# Side-chain edits in a minibinder against a TetR family regulator

This site on a TetR family transcriptional regulator from Actinomycetes presents two kinds of chemistry side by side. A nonpolar patch of alanine and leucine lies between a cluster of acidic residues and a polar edge, with arginines near both. A binder has to cover the patch while accommodating charges of either sign around it.

Every structure and binding outcome here is computed, and none is measured.

Target sequence: MARWKPGTPDRLQEAALELFATRGFEQTTAQEIAQAVGLTERTFFRHFSDKREVLFHRQDEFTDTFRAGIALAPPDAPPIAVIASALRSSADFFPDDARPWSRRRHEVISHCPALREREQHKLVVLAGVLADELRARGVDATRAALAARTGVAVFQTTFELWLAEGEERALDVIAVEVLAQLREVLG

Starting binder, 65 residues: PPPMTRAQLIRFILLILRIRRLRRKRRDGESSDEDEEILADDVAELEEMIRRFPDYDFSEFLALL

The predicted pose of the binder on its target:
């Protein structure tokens, strides 16, 4: 099968990122984003409920990389090993050639409170999904919630390191190292 | 025949998860023409992977559908 081609939401996301980076989030309308790629405001809102959501377009695919790692974990693996497998698999969403784009996206989000708040909400939702997956594997509710929230915290730390100036290591390599550091913090 | 790699297993599982999501979207009346094309391509790729690895037991992953 041929390589995946960008669809309409991907084109809108690219235009939005450019406009947010050059003009600012508040100064950019959904109509302007759509017009930049030859589309209408109506087409924009068919894909995204609001302007913020355009930068979170592939959230389901991102979440699925964690689910895939959980599915690959041995059935008797302890919760931390299941989370480690999920973290390794999340690197599929962030190949090294996506790092420059990810830095641009992160810069835009980090300077806009509305986008930062939306990003944090998406991470809370991810933790909920991971907790559900752990419960489906037989993990009790408290341990599932703890492991899931810990996994998201490890991912967040990993992602920030991966984006750091001069960083060249793959995301999964960093995730393994961050998880090892967490174990040392816990003593 | 060669065994499946971790990368191939991840790809297989990701196909299953997207197929499930797109089928749910269709059932809810929300599928686009782009969604239907992706679904058809994903199903074809899944079937080809099953043919490429006839000795692998996909049962636990197929149960996710």
């Amino acid at each position: 099968m041929a390589r995946w081609k960008p669809g309409t939401p991907d084109r809108l996301q690219e235009a939005a990122l450019e406009l947010f980076a050059t003009r600012g989030f508040e100064q950019t309308t959904a109509q302007e984003i759509a017009q930049a790629v030859g589309l209408t405001e109506r087409t924009f809102f068919r894909h995204f409920s609001d302007k913020r959501e355009v930068l979170f377009h592939r959230q389901d695919e991102f979440t699925d990389t964690f689910r895939a790692g959980i599915a690959l974990a041995p059935p008797d693996a302890p919760p931390i090993a299941v989370i480690a497998s999920a973290l390794r698999s999340s690197a599929d969403f962030f190949p090294d050639d996506a790092r420059p784009w990810s830095r641009r996206r992160h810069e835009v989000i980090s300077h806009c409170p509305a986008l930062r708040e939306r990003e944090q909400h998406k991470l809370v939702v991810l933790a909920g999904v991971l907790a559900d997956e752990l419960r489906a594997r037989g993990v009790d509710a408290t341990r599932a919630a703890l492991a899931a929230r810990t996994g998201v915290a490890v991912f967040q730390t990993t992602f920030e390191l991966w984006l750091a100036e001069g960083e060249e290591r793959a995301l999964d390599v960093i995730a393994v190292e961050v998880l090892a550091q967490l174990r040392e913090v816990l003593g | 025949p060669p065994p499946m790699t971790r990368a191939q297993l991840i790809r297989f599982i990701l196909l299953i998860l997207r197929i499930r999501r797109l089928r749910r979207k269709r059932r809810d009346g929300e599928s686009s023409d782009e969604d239907e094309e992706i679904l058809a391509d994903d199903v074809a790729e899944l079937e080809e992977m099953i043919r490429r690895f006839p000795d692998y037991d996909f049962s636990e992953f197929l149960a996710l559908l």

The binder's first helix supplies most of the starting interface. Its L9, I10, I13, L14 and L17 lie along the target helix that runs from D64 to L72, with binder R6 at the polar edge and binder R18 and R21 at the acidic cluster. Each candidate is compared with the baseline, the best design up to that point.

## R6→L

Once R6→L is in the sequence, predicted affinity is far lower. In the baseline, binder R6 rests against target L72 and R88 and hydrogen-bonds to target S85 and S89. The leucine variant cannot be placed reliably, so its contacts are unknown, but a shorter, nonpolar side chain cannot supply those hydrogen bonds. The edit is dropped.

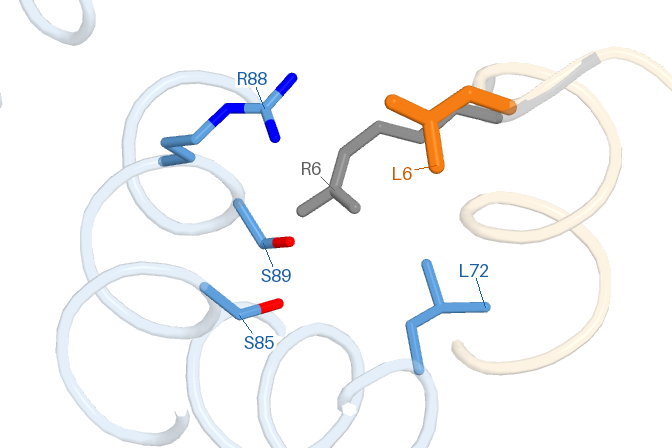
R6→L laid onto the earlier pose, with the old side chain gray, the new one orange, and target L72, S85, R88 and S89 blue. These views use one predicted model apiece and draw its polar contacts as dashes; the description keeps to bonds found in a majority of the models.

## R6→Y

Modelling R6→Y suggests better binding to the target. Tyrosine keeps the packing against target L72 and R88 and replaces the earlier hydrogen bonds with one to the backbone of target S89. It probably helps by retaining reach and a polar tip while removing a positive charge beside target R88. This candidate becomes the baseline.

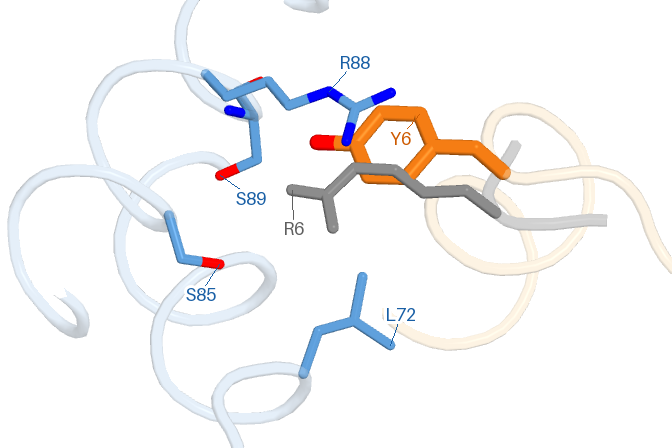
R6→Y beside target L72, S85, R88 and S89.

## L17→Y

Following L17→Y, the modelled complex shows severely impaired binding. Tyrosine meets target D64 and R67, as leucine does, but the binder shifts, and its I10 and L14 both lose contact with target A68. The ring appears too bulky to let the first helix sit closely. L17 stays.

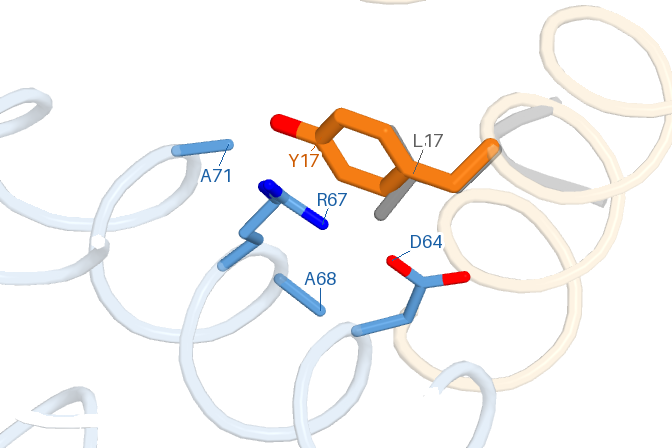
L17→Y with target D64, R67, A68 and A71.

## R18→K + E37→D

The computed binding call for R18→K + E37→D is a loss. Binder R18 sits near the like charge of target R58, whereas K18 only grazes target D64. On the second helix, binder E37 forms a salt bridge with target K5, while the shorter D37 merely brushes target R3. Binder R21 also loses its bridges to target D60 and E61. Both edits conserve charge, so side-chain geometry may matter, though their effects cannot be separated. Neither is kept.

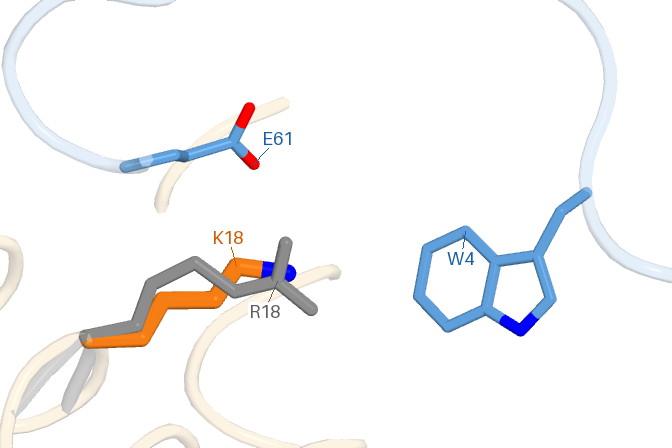
R18→K with target W4 and E61.

## I10→L + F61→W

Carrying I10→L + F61→W, the binder is predicted to bind more strongly than the baseline. Binder position 10 trades target A68 for S89 while staying against target D92. On the third helix, the ring at binder position 61 moves from target L72 to A71, and binder Y6 now bonds to the side chain of target S89 instead of its backbone. The packing may fit better, but neither edit can be credited alone. Both enter the baseline.

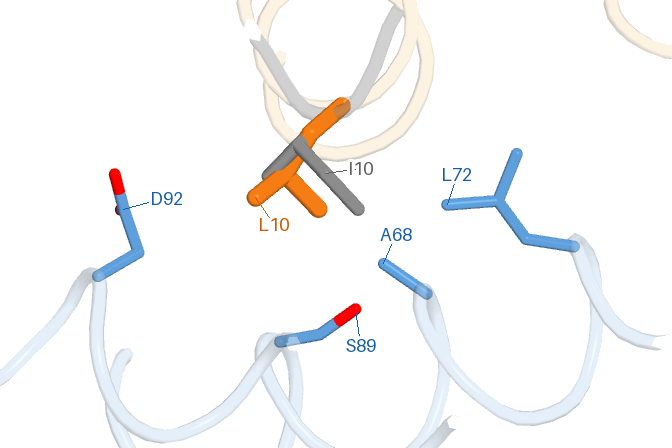
I10→L among target A68, L72, S89 and D92.

## R21→K + E45→K

The expected effect of R21→K + E45→K is strongly unfavorable for binding. Binder R21 forms salt bridges with target D60, E61 and D64, while lysine keeps only the last and lies near the positive target R67. Binder position 45, on the second helix, has no stable contact in either form. Arginine's broad guanidinium group probably spans the acids better than lysine's amine, although the charge reversal at 45 may contribute. The baseline stands.

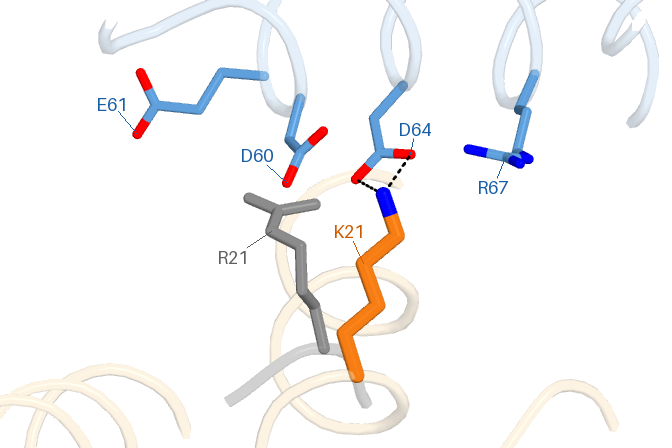
R21→K facing target D60, E61, D64 and R67.

## R21→V + E34→D + E45→Q

With R21→V + E34→D + E45→Q in place, affinity is expected to be much lower. No dependable bound arrangement emerges, so only the old contacts offer an explanation. Valine cannot replace the salt bridges of binder R21, and shortening E34 on the second helix may break its hydrogen bonds to target T8. Binder E45 has no lasting contact to lose. All three edits are discarded.

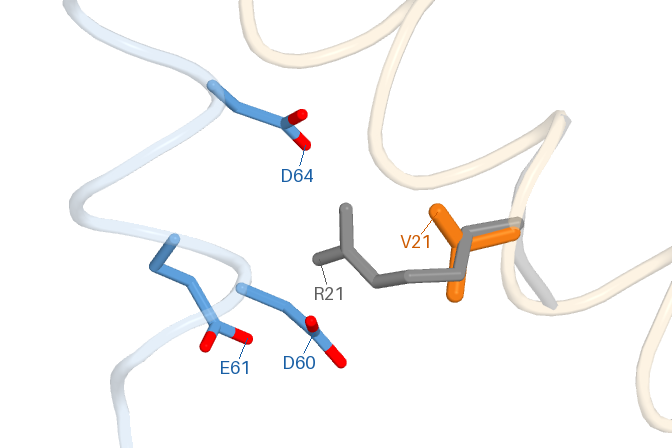
R21→V laid onto the earlier pose, with target D60, E61 and D64.

## I13→V + E60→R + W61→F

Modelling I13→V + E60→R + W61→F suggests improved binding. The smaller V13 still covers target A68 and L72. Binder E60 has no consistent partner, but R60 hydrogen-bonds to the backbone of target A71 and A73, and the restored F61 returns to target L72. Binder L10 also picks up target L72, while binder Y6 leaves it and bonds again to the backbone of target S89. The new bonds from R60 are a plausible cause, though no candidate isolates them. All three edits carry forward.

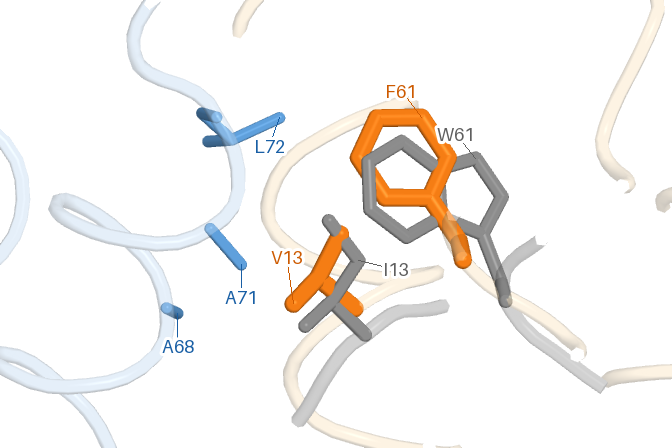
I13→V and W61→F around target A68, A71 and L72.

## Y6→Q + L14→Y

Following Y6→Q + L14→Y, predicted binding is greatly impaired. Glutamine holds neither of Y6's contacts with target R88 and S89. Binder Y14 stays on target T65 and A68, leaves D64 and gains a hydrogen bond to target D92. Meanwhile, binder L10 loses target S89 and D92, and binder R21 loses its bridge to target D60. A lost anchor, crowding by the new ring, or both could be responsible. The baseline is unchanged.

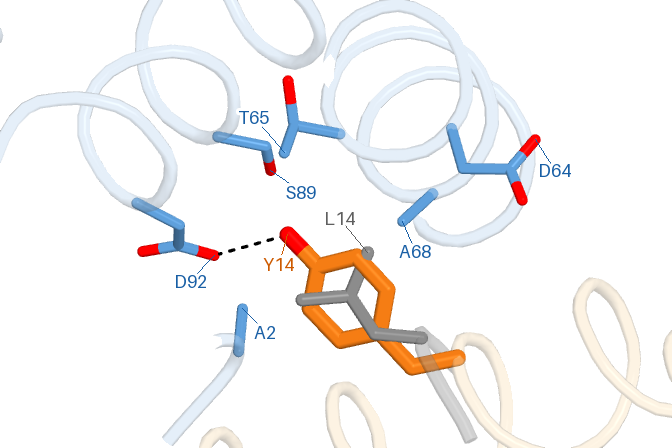
L14→Y with target A2, D64, T65, A68, S89 and D92.

## L9→A + L10→Y

The computed call for L9→A + L10→Y is a large loss of binding. Alanine scarcely reaches target L72, which binder L9 covers. Y10 keeps leucine's partners and adds target A68, plus hydrogen bonds to target D92 and the S89 backbone. However, binder Y6 loses its bond to that backbone, binder L14 leaves target T65, and binder R21 loses its bridge to target D60. The ring may gain its contacts at its neighbors' expense. Neither edit is retained.

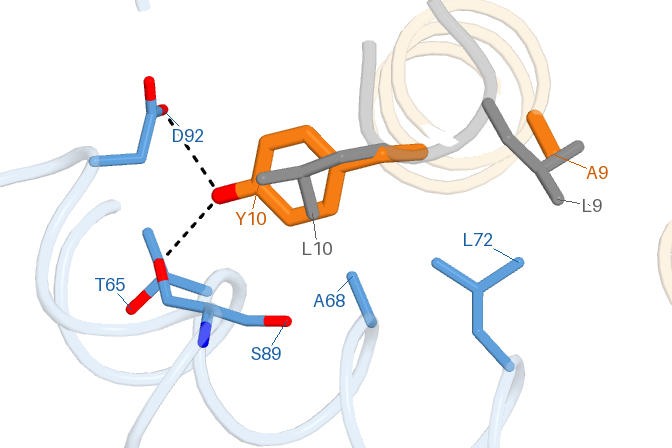
L10→Y and L9→A with target T65, A68, L72, S89 and D92.

## L10→F

Carrying L10→F, the binder forms a weaker predicted interaction than the baseline. Phenylalanine adds target A68 to leucine's contacts with target L72, S89 and D92. Again, binder Y6 loses its hydrogen bond and binder L14 loses target T65. Seeing this with a single edit supports the inference that a ring at position 10 disturbs nearby packing. L10 stays.

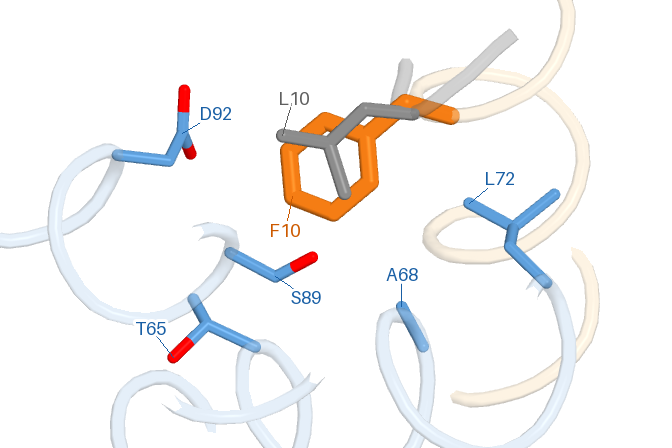
L10→F with target T65, A68, L72, S89 and D92.

## F61→Y

The predicted effect of F61→Y is roughly neutral for binding. Either ring lies against target L72, and the added hydroxyl finds no hydrogen-bond partner on the target. Binder R60 gains contact with target P75 without evident benefit. The baseline keeps F61.

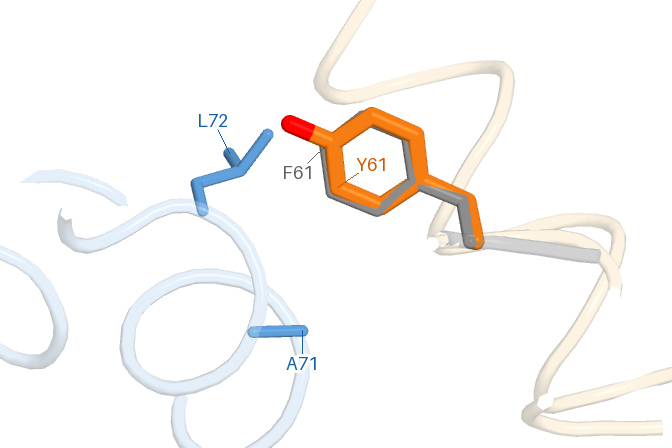
F61→Y beside target A71 and L72.

## L9→Q + F61→Y

Once L9→Q + F61→Y is in the sequence, computed affinity is about the same. Binder Y61 again meets target L72, and binder R60 meets target P75, but the polar Q9 gives up most of leucine's contact with target L72. Since F61→Y alone is neutral, the packing at position 9 seems to contribute little. The pair is not adopted.

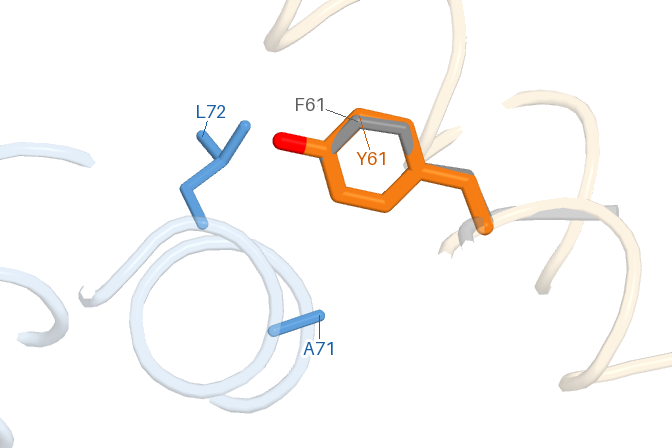
F61→Y in this candidate, beside target A71 and L72.

## R20→N

Modelling R20→N suggests essentially unchanged binding. Asparagine removes a positive charge on the first helix near target R67 but makes no persistent contact, and binder L9 slips off target L72. Any repulsion relieved may be small or offset. R20 remains.

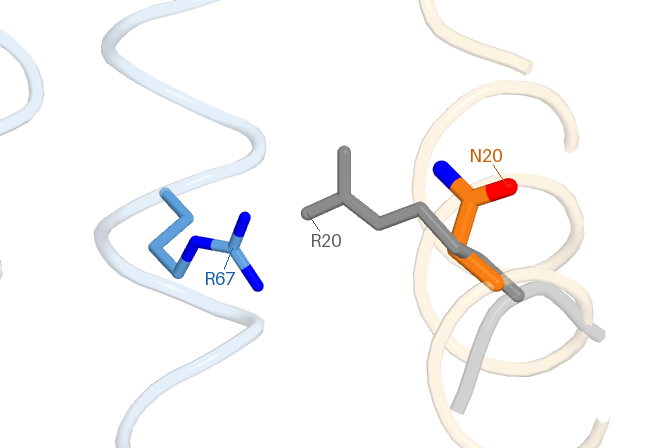
R20→N near target R67.

## L17→V + D41→L

Following L17→V + D41→L, the complex shows about the same predicted binding. Valine preserves leucine's contacts with target D64, R67 and A68, which may explain the tolerance. Binder position 41, on the second helix, has no regular target partner before or after. Binder R21 replaces R20 near target R67, and binder Y6 switches to the side chain of target S89. Neither edit carries forward.

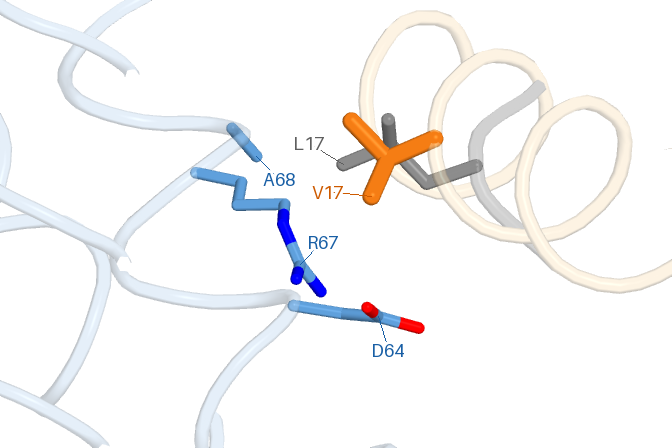
L17→V against target D64, R67 and A68.

## The final design and what the target favors

The best design is the candidate produced by I13→V + E60→R + W61→F. It differs from the start by R6→Y + I10→L + I13→V + E60→R, is predicted to bind far better, and has a confidently modelled interface.

Final binder: PPPMTYAQLLRFVLLILRIRRLRRKRRDGESSDEDEEILADDVAELEEMIRRFPDYDFSRFLALL

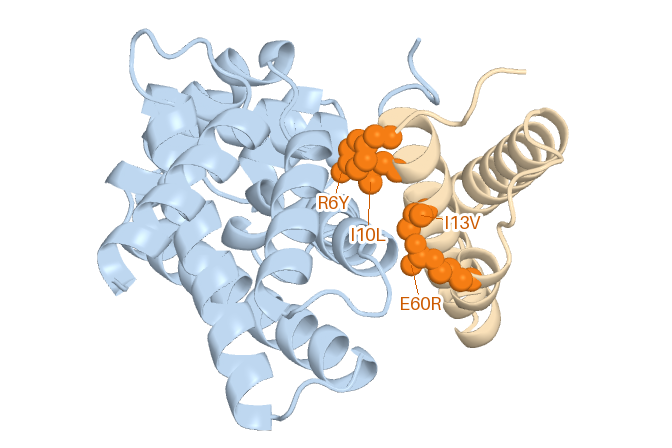
The final complex, with the target pale blue, the binder pale orange and side chains that differ from the start as orange spheres.

The predictions favor an aliphatic stripe at binder positions 10, 13, 14 and 17, covering the target surface around A68 and L72. Leucine suits 10, 14 and 17, and valine is accommodated at 13 and 17. At one end, they favor tyrosine at binder position 6, uncharged beside target R88 and able to hydrogen-bond to target S89. At the other, they favor keeping binder R21 across target D60, E61 and D64, although it is only ever replaced alongside other edits.

On the third helix, binder R60 reaches the target backbone, and position 61 accepts phenylalanine or tyrosine against target L72. Binder positions 9 and 20 tolerate neutral polar residues. The predictions argue against aromatic rings at binder positions 10 and 17, and possibly 14, and against shorter side chains at 6 and 21 that give up the polar contacts at either end of the stripe.